Scientist: The target is a flavodoxin domain-containing protein from Methanocorpusculum sp., and the starting design is a 75-residue minibinder.

Target sequence: MLAGIVYESNSGFTKQYAEMLSAAAGIPALPLVEAVSKIPRGSEVFFLGWVCGGKISGLPVAAKRYYVAGAAAVGIVYPHPAVEEELRKANKLSCPLFYLQGGVDPKKLGYFKRKILSMIAQNIERAENKTAADWDLADTLRLGGSYVSQANLEPIISWVKEYESTEEAAE

Starting design: DEEDDDEELISIILDILESYLIRPKASSSSSSSSSLDVEKLIELFSYGAKPVIKNPKLLEKFSESFEKISKKLSN

Predicted starting complex, target first:
């Protein structure tokens, strides 16, 4: 049985997903910094972390303390099977991994950092053979946006409910 | 303060670069004919992004990740 939904968030998108999952599954959500003092070592958890350089933030700490029964990576790019497989390998996960698109909030960035995002967007926009997802990413970098939705979370909600039912049946 | 969000900028940059390096080029006819100029993105990050990153620990981590990505691109 899952003792908690543990998350590591920076811009708030991972936190939003964790809180939505908590409401849907009836399992408390805590940031990792609180979880380490409130959830016993070795407890079963579902972990959500934001992606940085192919690594899921907070996962090494969570995996050392808890049994991570499942994990979600919150990134900015559109889901792609090859990227998801590389995330799984790079983070040495033996549990299911889910991928969620978070967002960008440029209001929380200073002027020069926003200029850098706009220049990245310009590079994407100038590329040949762009996909619709490439155009959408460029717009999100320029204007901000959130991909957080219940629809994106539904596979995780379904998995958690099935996990909890299977655990009860196996006991 | 710009120092408070260095990590978010770094994560966005690295995730975009990793994604475009990992993705199949969507064509069976050419894997090196990427329409995205990743080398110009790398130059932008090196000369544009590094000066605005204030946290020295994050700057070191960014530089290490960036060098790994640059090496993958060269191969």

How does it sit?

Colleague: The binder's first helix runs from target Trp50 and Leu109 toward Val77 and Glu86, with Leu9, Ile12 and Ile16 against a hydrophobic surface that includes target Leu117 and Leu137. Its second helix rests on target Met119, Ile120 and Asn123. Every structure and binding change here is a computational prediction, not an observation.

Scientist: The first step is D5Y+E8K+D15W+K40H. Binder Asp5 and Glu8 touch target Leu109, and Glu8 hydrogen-bonds to target Ser11. Binder Asp15 lies against target Val51 and Ile76, while Lys40 grazes target Asn123. What happens?

Colleague: The variant is far less likely to bind, by the model, and is dropped. It has no reliable placement on the target. Bulky tryptophan or the charge reversal might be responsible, but the mutations cannot be separated.

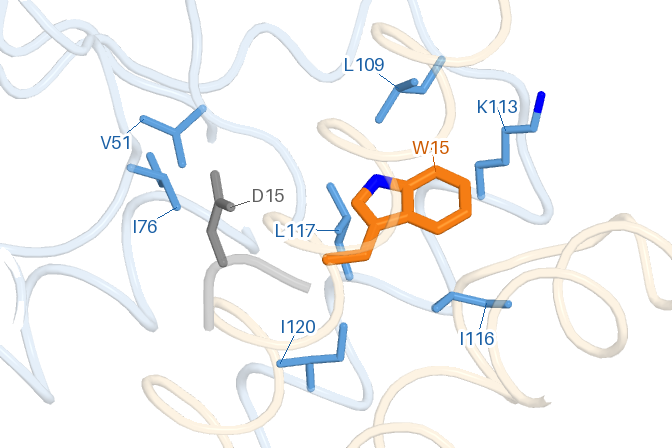
D15W overlaid on the earlier pose near target Val51 and Ile76, with the old side chain gray, the new one orange and target residues blue. These views use one predicted model apiece and draw its polar contacts as dashes; a bond that most other predictions lack is treated as absent in the text.

Scientist: What about I16V? Binder Ile16 rests on target Leu137 and Leu141.

Colleague: Predicted binding hardly moves, so isoleucine stays. Valine only brushes target Val77, Ile120, Ile124 and Leu137. A new hydrogen bond from binder Glu18 to the backbone of target Gly54 may offset the looser fit.

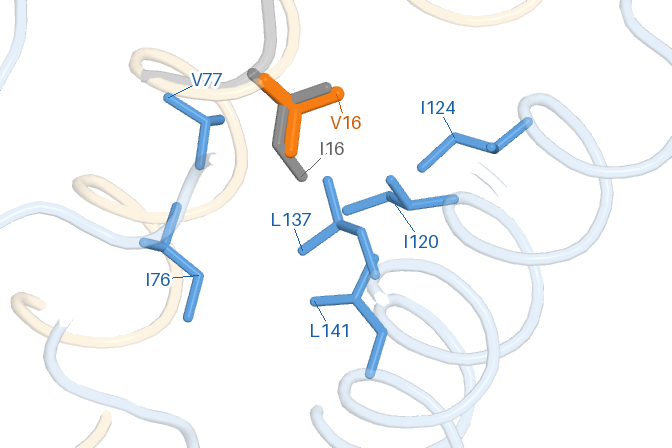
I16V among target Ile120, Ile124, Leu137 and Leu141.

Scientist: And S11T, where binder Ser11 meets target Trp50 and Cys52?

Colleague: The two are level by the score, and serine remains. Threonine holds only Trp50, while binder Ile12 gains target Ile76, so the extra methyl seems tolerated.

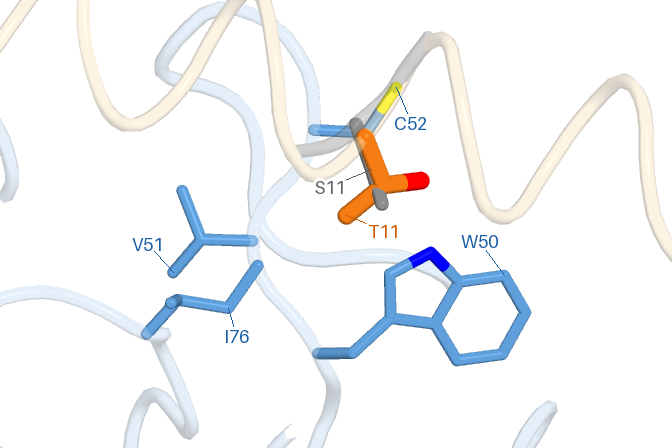
S11T beside target Trp50 and Cys52.

Scientist: Binder Ile10 just reaches target Cys52. What does I10L do?

Colleague: It leaves predicted binding about the same and is not kept. Leucine makes no lasting target contact, suggesting a peripheral position.

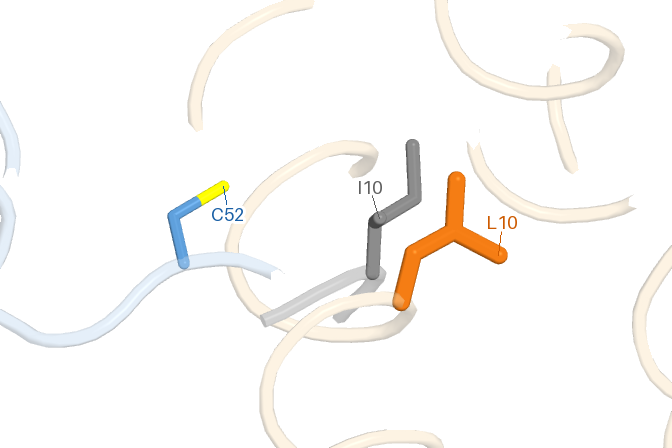
I10L with target Cys52.

Scientist: S19G removes the side chain of binder Ser19, which lies on target Val77. Does that matter?

Colleague: The variant is about as likely to bind, by the model, and we keep serine. Glycine only skims target Val77 and Val83, so serine's contact probably contributes little.

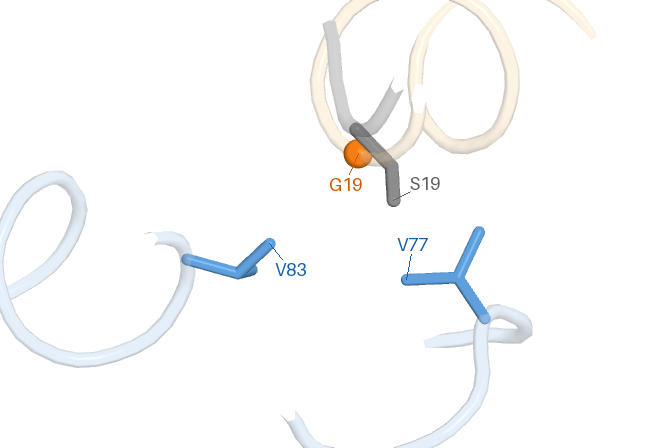
S19G near target Val77 and Val83.

Scientist: Next is L9I. Binder Leu9 nestles against target Lys113, Ile116 and Leu117.

Colleague: That is a tie by the score, so leucine stays. Isoleucine loses Ile116 but holds the other two, apparently preserving enough hydrophobic contact.

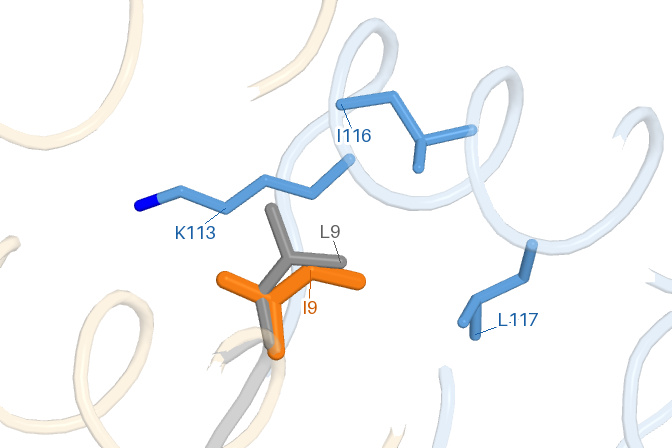
L9I against target Lys113, Ile116 and Leu117.

Scientist: Now take D6S+L9A+L36F+D37N. Besides Leu9's contacts, binder Asp6 forms a salt bridge with target Lys113, Leu36 rests on target Ile124, and Asp37 grazes target Asn123.

Colleague: The set is predicted to diminish binding sharply and is discarded. No dependable binding arrangement emerges. Losing a charge pair and most of a hydrophobic side chain together could explain this, though no mutation is isolated.

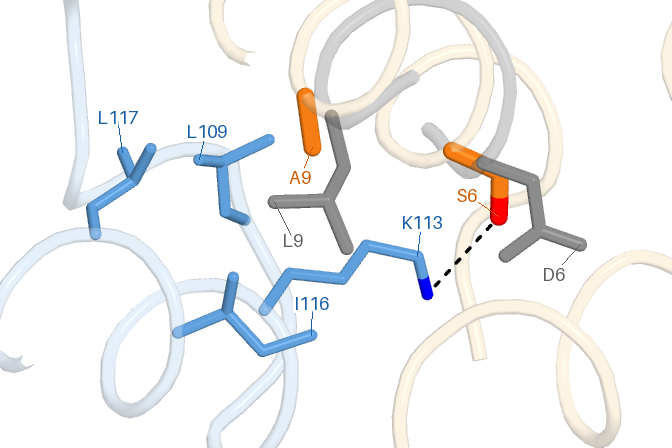
L9A and D6S near target Lys113, Ile116 and Leu117.

Scientist: How about E2D? Binder Glu2, near the chain's start, has only a glancing contact with target Lys113.

Colleague: No real change in binding is predicted, and it is left out. Asp2 hydrogen-bonds to Lys113 through its backbone, but a bond from a presumably mobile end may be worth little.

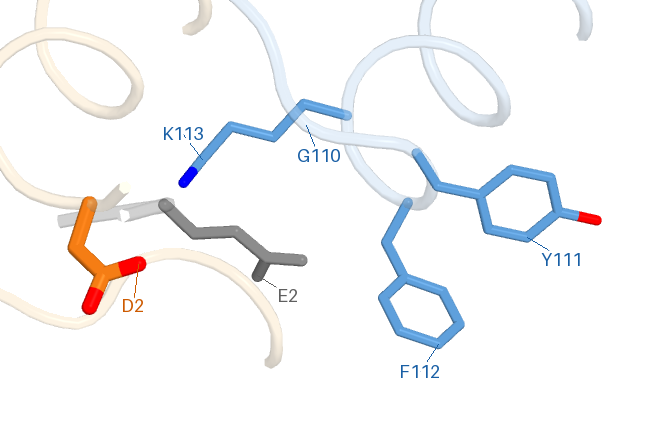
E2D near target Gly110, Phe112 and Lys113.

Scientist: Binder Arg23 touches target His80 and makes a salt bridge with target Asp134. What follows from R23Q?

Colleague: It comes out even by the score, so arginine remains. Glutamine gives up the bridge and merely brushes target His80 and Val83. Water may compete enough to make that charge pair dispensable.

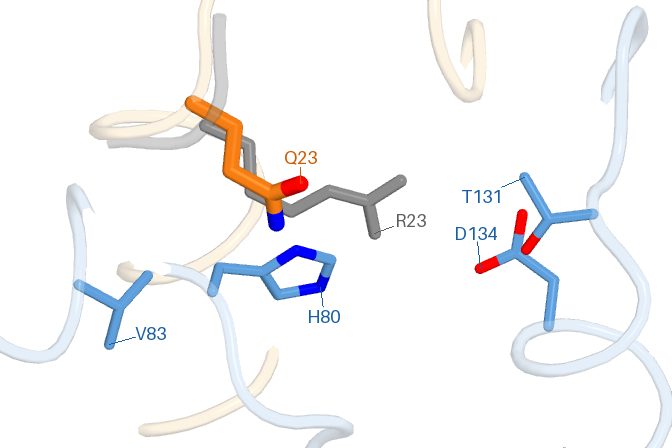
R23Q with target His80, Val83 and Asp134.

Scientist: Then comes D15Q, at the binder aspartate lying against target Val51 and Ile76.

Colleague: This is predicted to boost binding and becomes the best design so far. Gln15 hydrogen-bonds to the backbones of both residues and also contacts target Gly75. Its longer, neutral side chain can donate hydrogen bonds, which aspartate ordinarily cannot, and probably spares the cost of burying a charge.

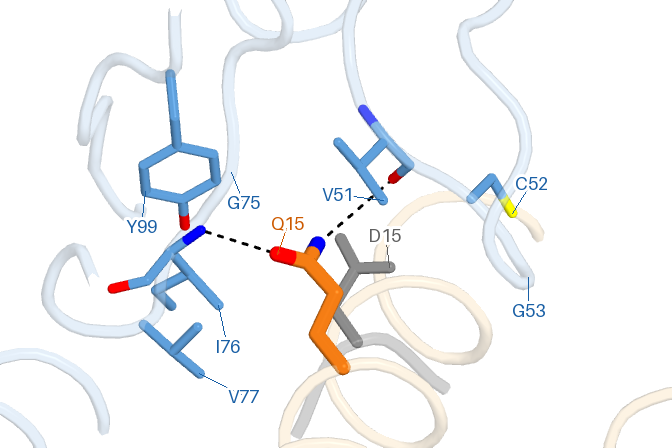
D15Q beside target Val51, Gly75 and Ile76.

Scientist: On that background, what does I12V do? Binder Ile12 sits against target Val104 and Leu117.

Colleague: The variant is less likely to bind, by the model, so isoleucine is retained. Valine still meets Leu117 but loses Val104. Being one carbon shorter, it probably underfills this hydrophobic spot.

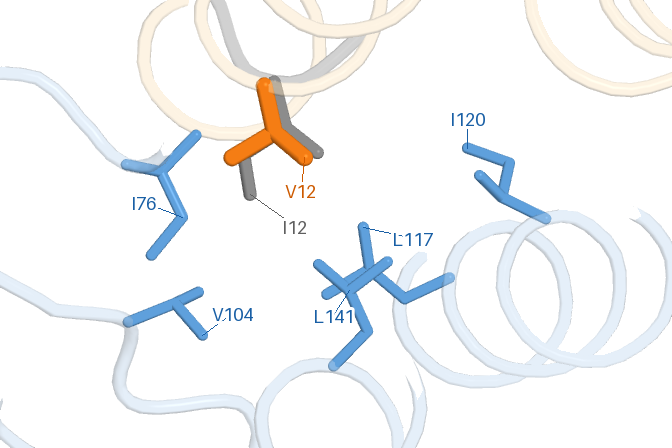
I12V among target Ile76, Val104 and Leu117.

Scientist: And E7A, with binder Glu7 leaning on target Trp50?

Colleague: Predicted binding is essentially unchanged, and glutamate stays. Alanine makes only faint contact with target Asn10 and Trp50, so a long side chain seems optional.

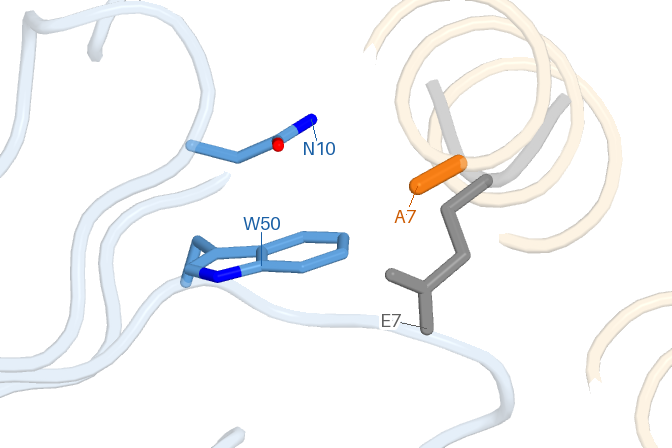
E7A near target Asn10 and Trp50.

Scientist: Consider I10T+S33A+D37N+G48A. Binder Ile10, Ser33 and Gly48 graze target Cys52, Glu128 and Ile116, respectively. Binder Asp37 now touches target Ala127 and hydrogen-bonds through its backbone to target Asn123.

Colleague: The combination is inferior by the score and is set aside. Thr10 settles on target Cys52 and both alanines make marginal contacts, but Asn37 loses the hydrogen bond and Ala127. A loosened loop is one possible cause, though D37N never appears alone.

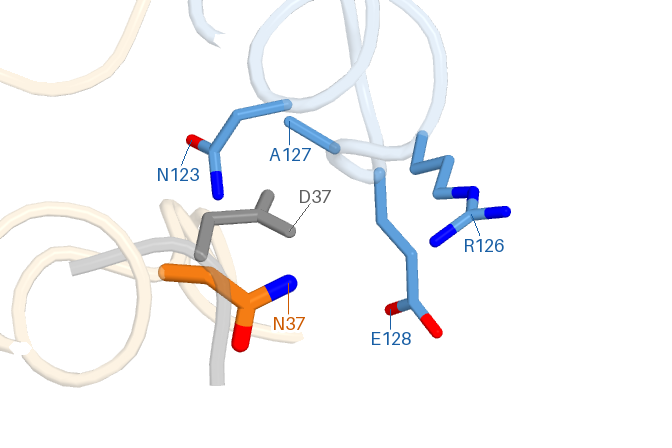
D37N beside target Asn123 and Ala127.

Scientist: What of E8I+S19N+S33D+F62Y? Binder Glu8 contacts target Ser11 and Leu109, Ser19 meets target Val77, and Ser33 skims target Glu128. Phe62, in the binder's third helix, covers target Cys52 and Gly53.

Colleague: Together they make a design that is more likely to bind, by the model, and it takes over as the best design so far. Ile8 lies against target Asn10 and Leu109, while the other three keep their partners. Binder Tyr20 gains target Ile124 and regains a hydrogen bond to target Asp134. Isoleucine plausibly suits the nonpolar Leu109 better than glutamate does, but the credit belongs to the group.

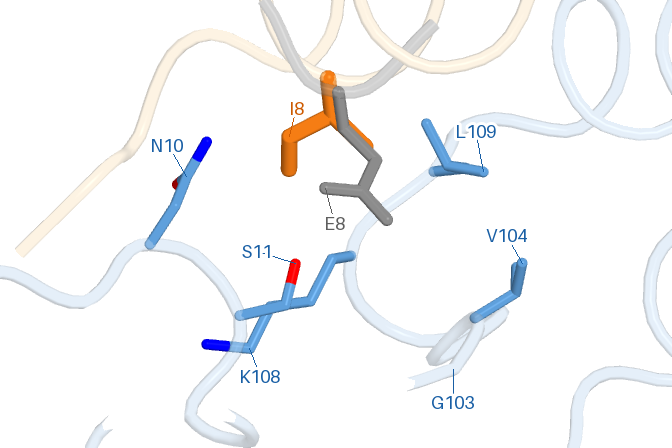
E8I near target Asn10, Ser11 and Leu109.

Scientist: Binder Glu7 still rests on target Trp50. Does E7Q change anything?

Colleague: It is neither superior nor inferior by the score, and is not adopted. Glutamine keeps the Trp50 contact. With alanine also tolerated, the charge here appears unimportant.

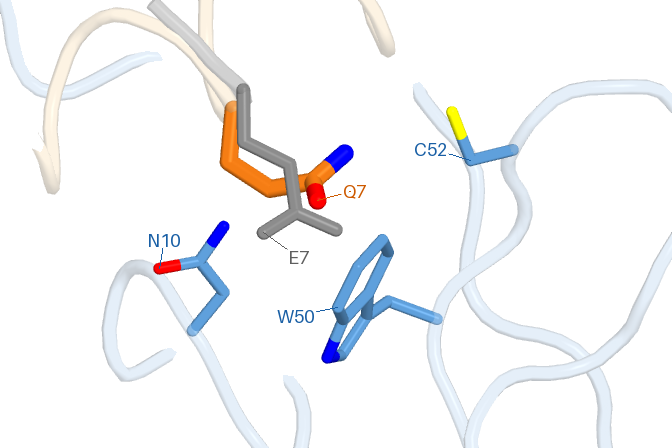
E7Q beside target Trp50.

Scientist: What about D5Q? Binder Asp5 touches target Leu109, forms a salt bridge with target Lys113 and hydrogen-bonds to the backbone of target Gly110.

Colleague: Binding is predicted to hold steady, so aspartate stays. Glutamine loses the bridge but preserves the hydrogen bond and reaches target Lys108, which may compensate.

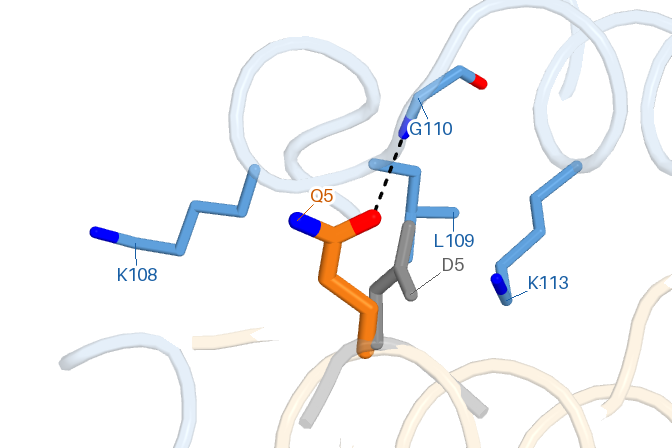
D5Q with target Lys108, Leu109, Gly110 and Lys113.

Scientist: D4S alters binder Asp4, which has no persistent contact with the target. How does it fare?

Colleague: It is superior by the score and is now the best design so far. Ser4 only grazes target Asn10. Farther away, binder Arg23 forms a salt bridge with target Glu86, though binder Glu18 also nears that like charge, and binder Lys61 hydrogen-bonds to target Ser57. The local contact does not explain the gain, but removing charge from a very acidic stretch might help the helix settle.

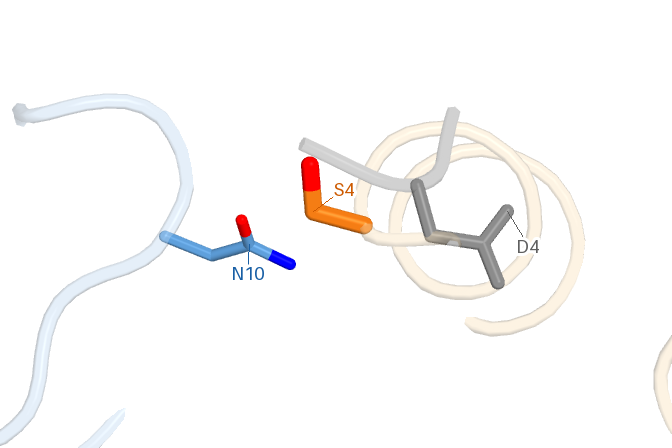
D4S near target Asn10.

Scientist: And L41I? Binder Leu41, in the second helix, leans on target Asn123.

Colleague: The swap is predicted to diminish binding, so leucine stays. Isoleucine still touches Asn123, but binder Ser35 and Leu36 lose target Ala127, and the bridge from binder Arg23 to target Glu86 disappears. Branching nearer the backbone may shift the helix and adjoining loop.

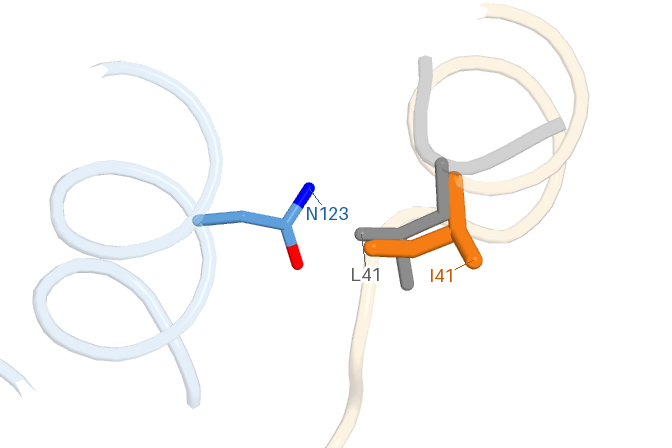
L41I beside target Asn123.

Scientist: Which design is best overall?

Colleague: The one carrying D4S+E8I+D15Q+S19N+S33D+F62Y. It is far more likely to bind than the start, by the model, and its predicted interface is confident.

Final design: DEESDDEILISIILQILENYLIRPKASSSSSSDSSLDVEKLIELFSYGAKPVIKNPKLLEKYSESFEKISKKLSN

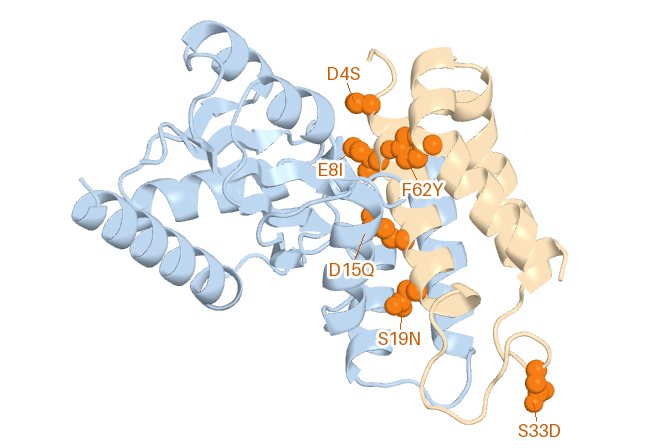
The final complex, with the target pale blue, the binder pale orange and side chains that differ from the start as orange spheres.

Scientist: So what does this target want from a binder?

Colleague: The predictions favor a helix with a well-filled hydrophobic face. Binder positions 9, 12 and 16 cover target Ile116, Leu117, Ile120 and Leu137. Position 12 prefers isoleucine to valine, while 9 and 16 tolerate conservative swaps. Beside them, binder position 15 favors glutamine, a neutral donor that reaches the target backbone around Ile76.

The second helix adds Leu44 against target Ile116, Met119 and Ile120, and prefers leucine to isoleucine at 41, beside target Asn123. Binder position 4 favors serine over aspartate. Ile8 against target Leu109 and Tyr62 over target Cys52 and Gly53 are supported only as part of a group. Binder position 7 is permissive, and the salt bridges from positions 5 and 23 each seem dispensable.

The predictions argue against shrinking binder Ile12, replacing Leu41 with isoleucine or restoring the acid at 15. More tentatively, since these come only from combined mutations, avoid tryptophan at 15, lysine at 8, asparagine at 37, and stripping back Asp6 and Leu9 together.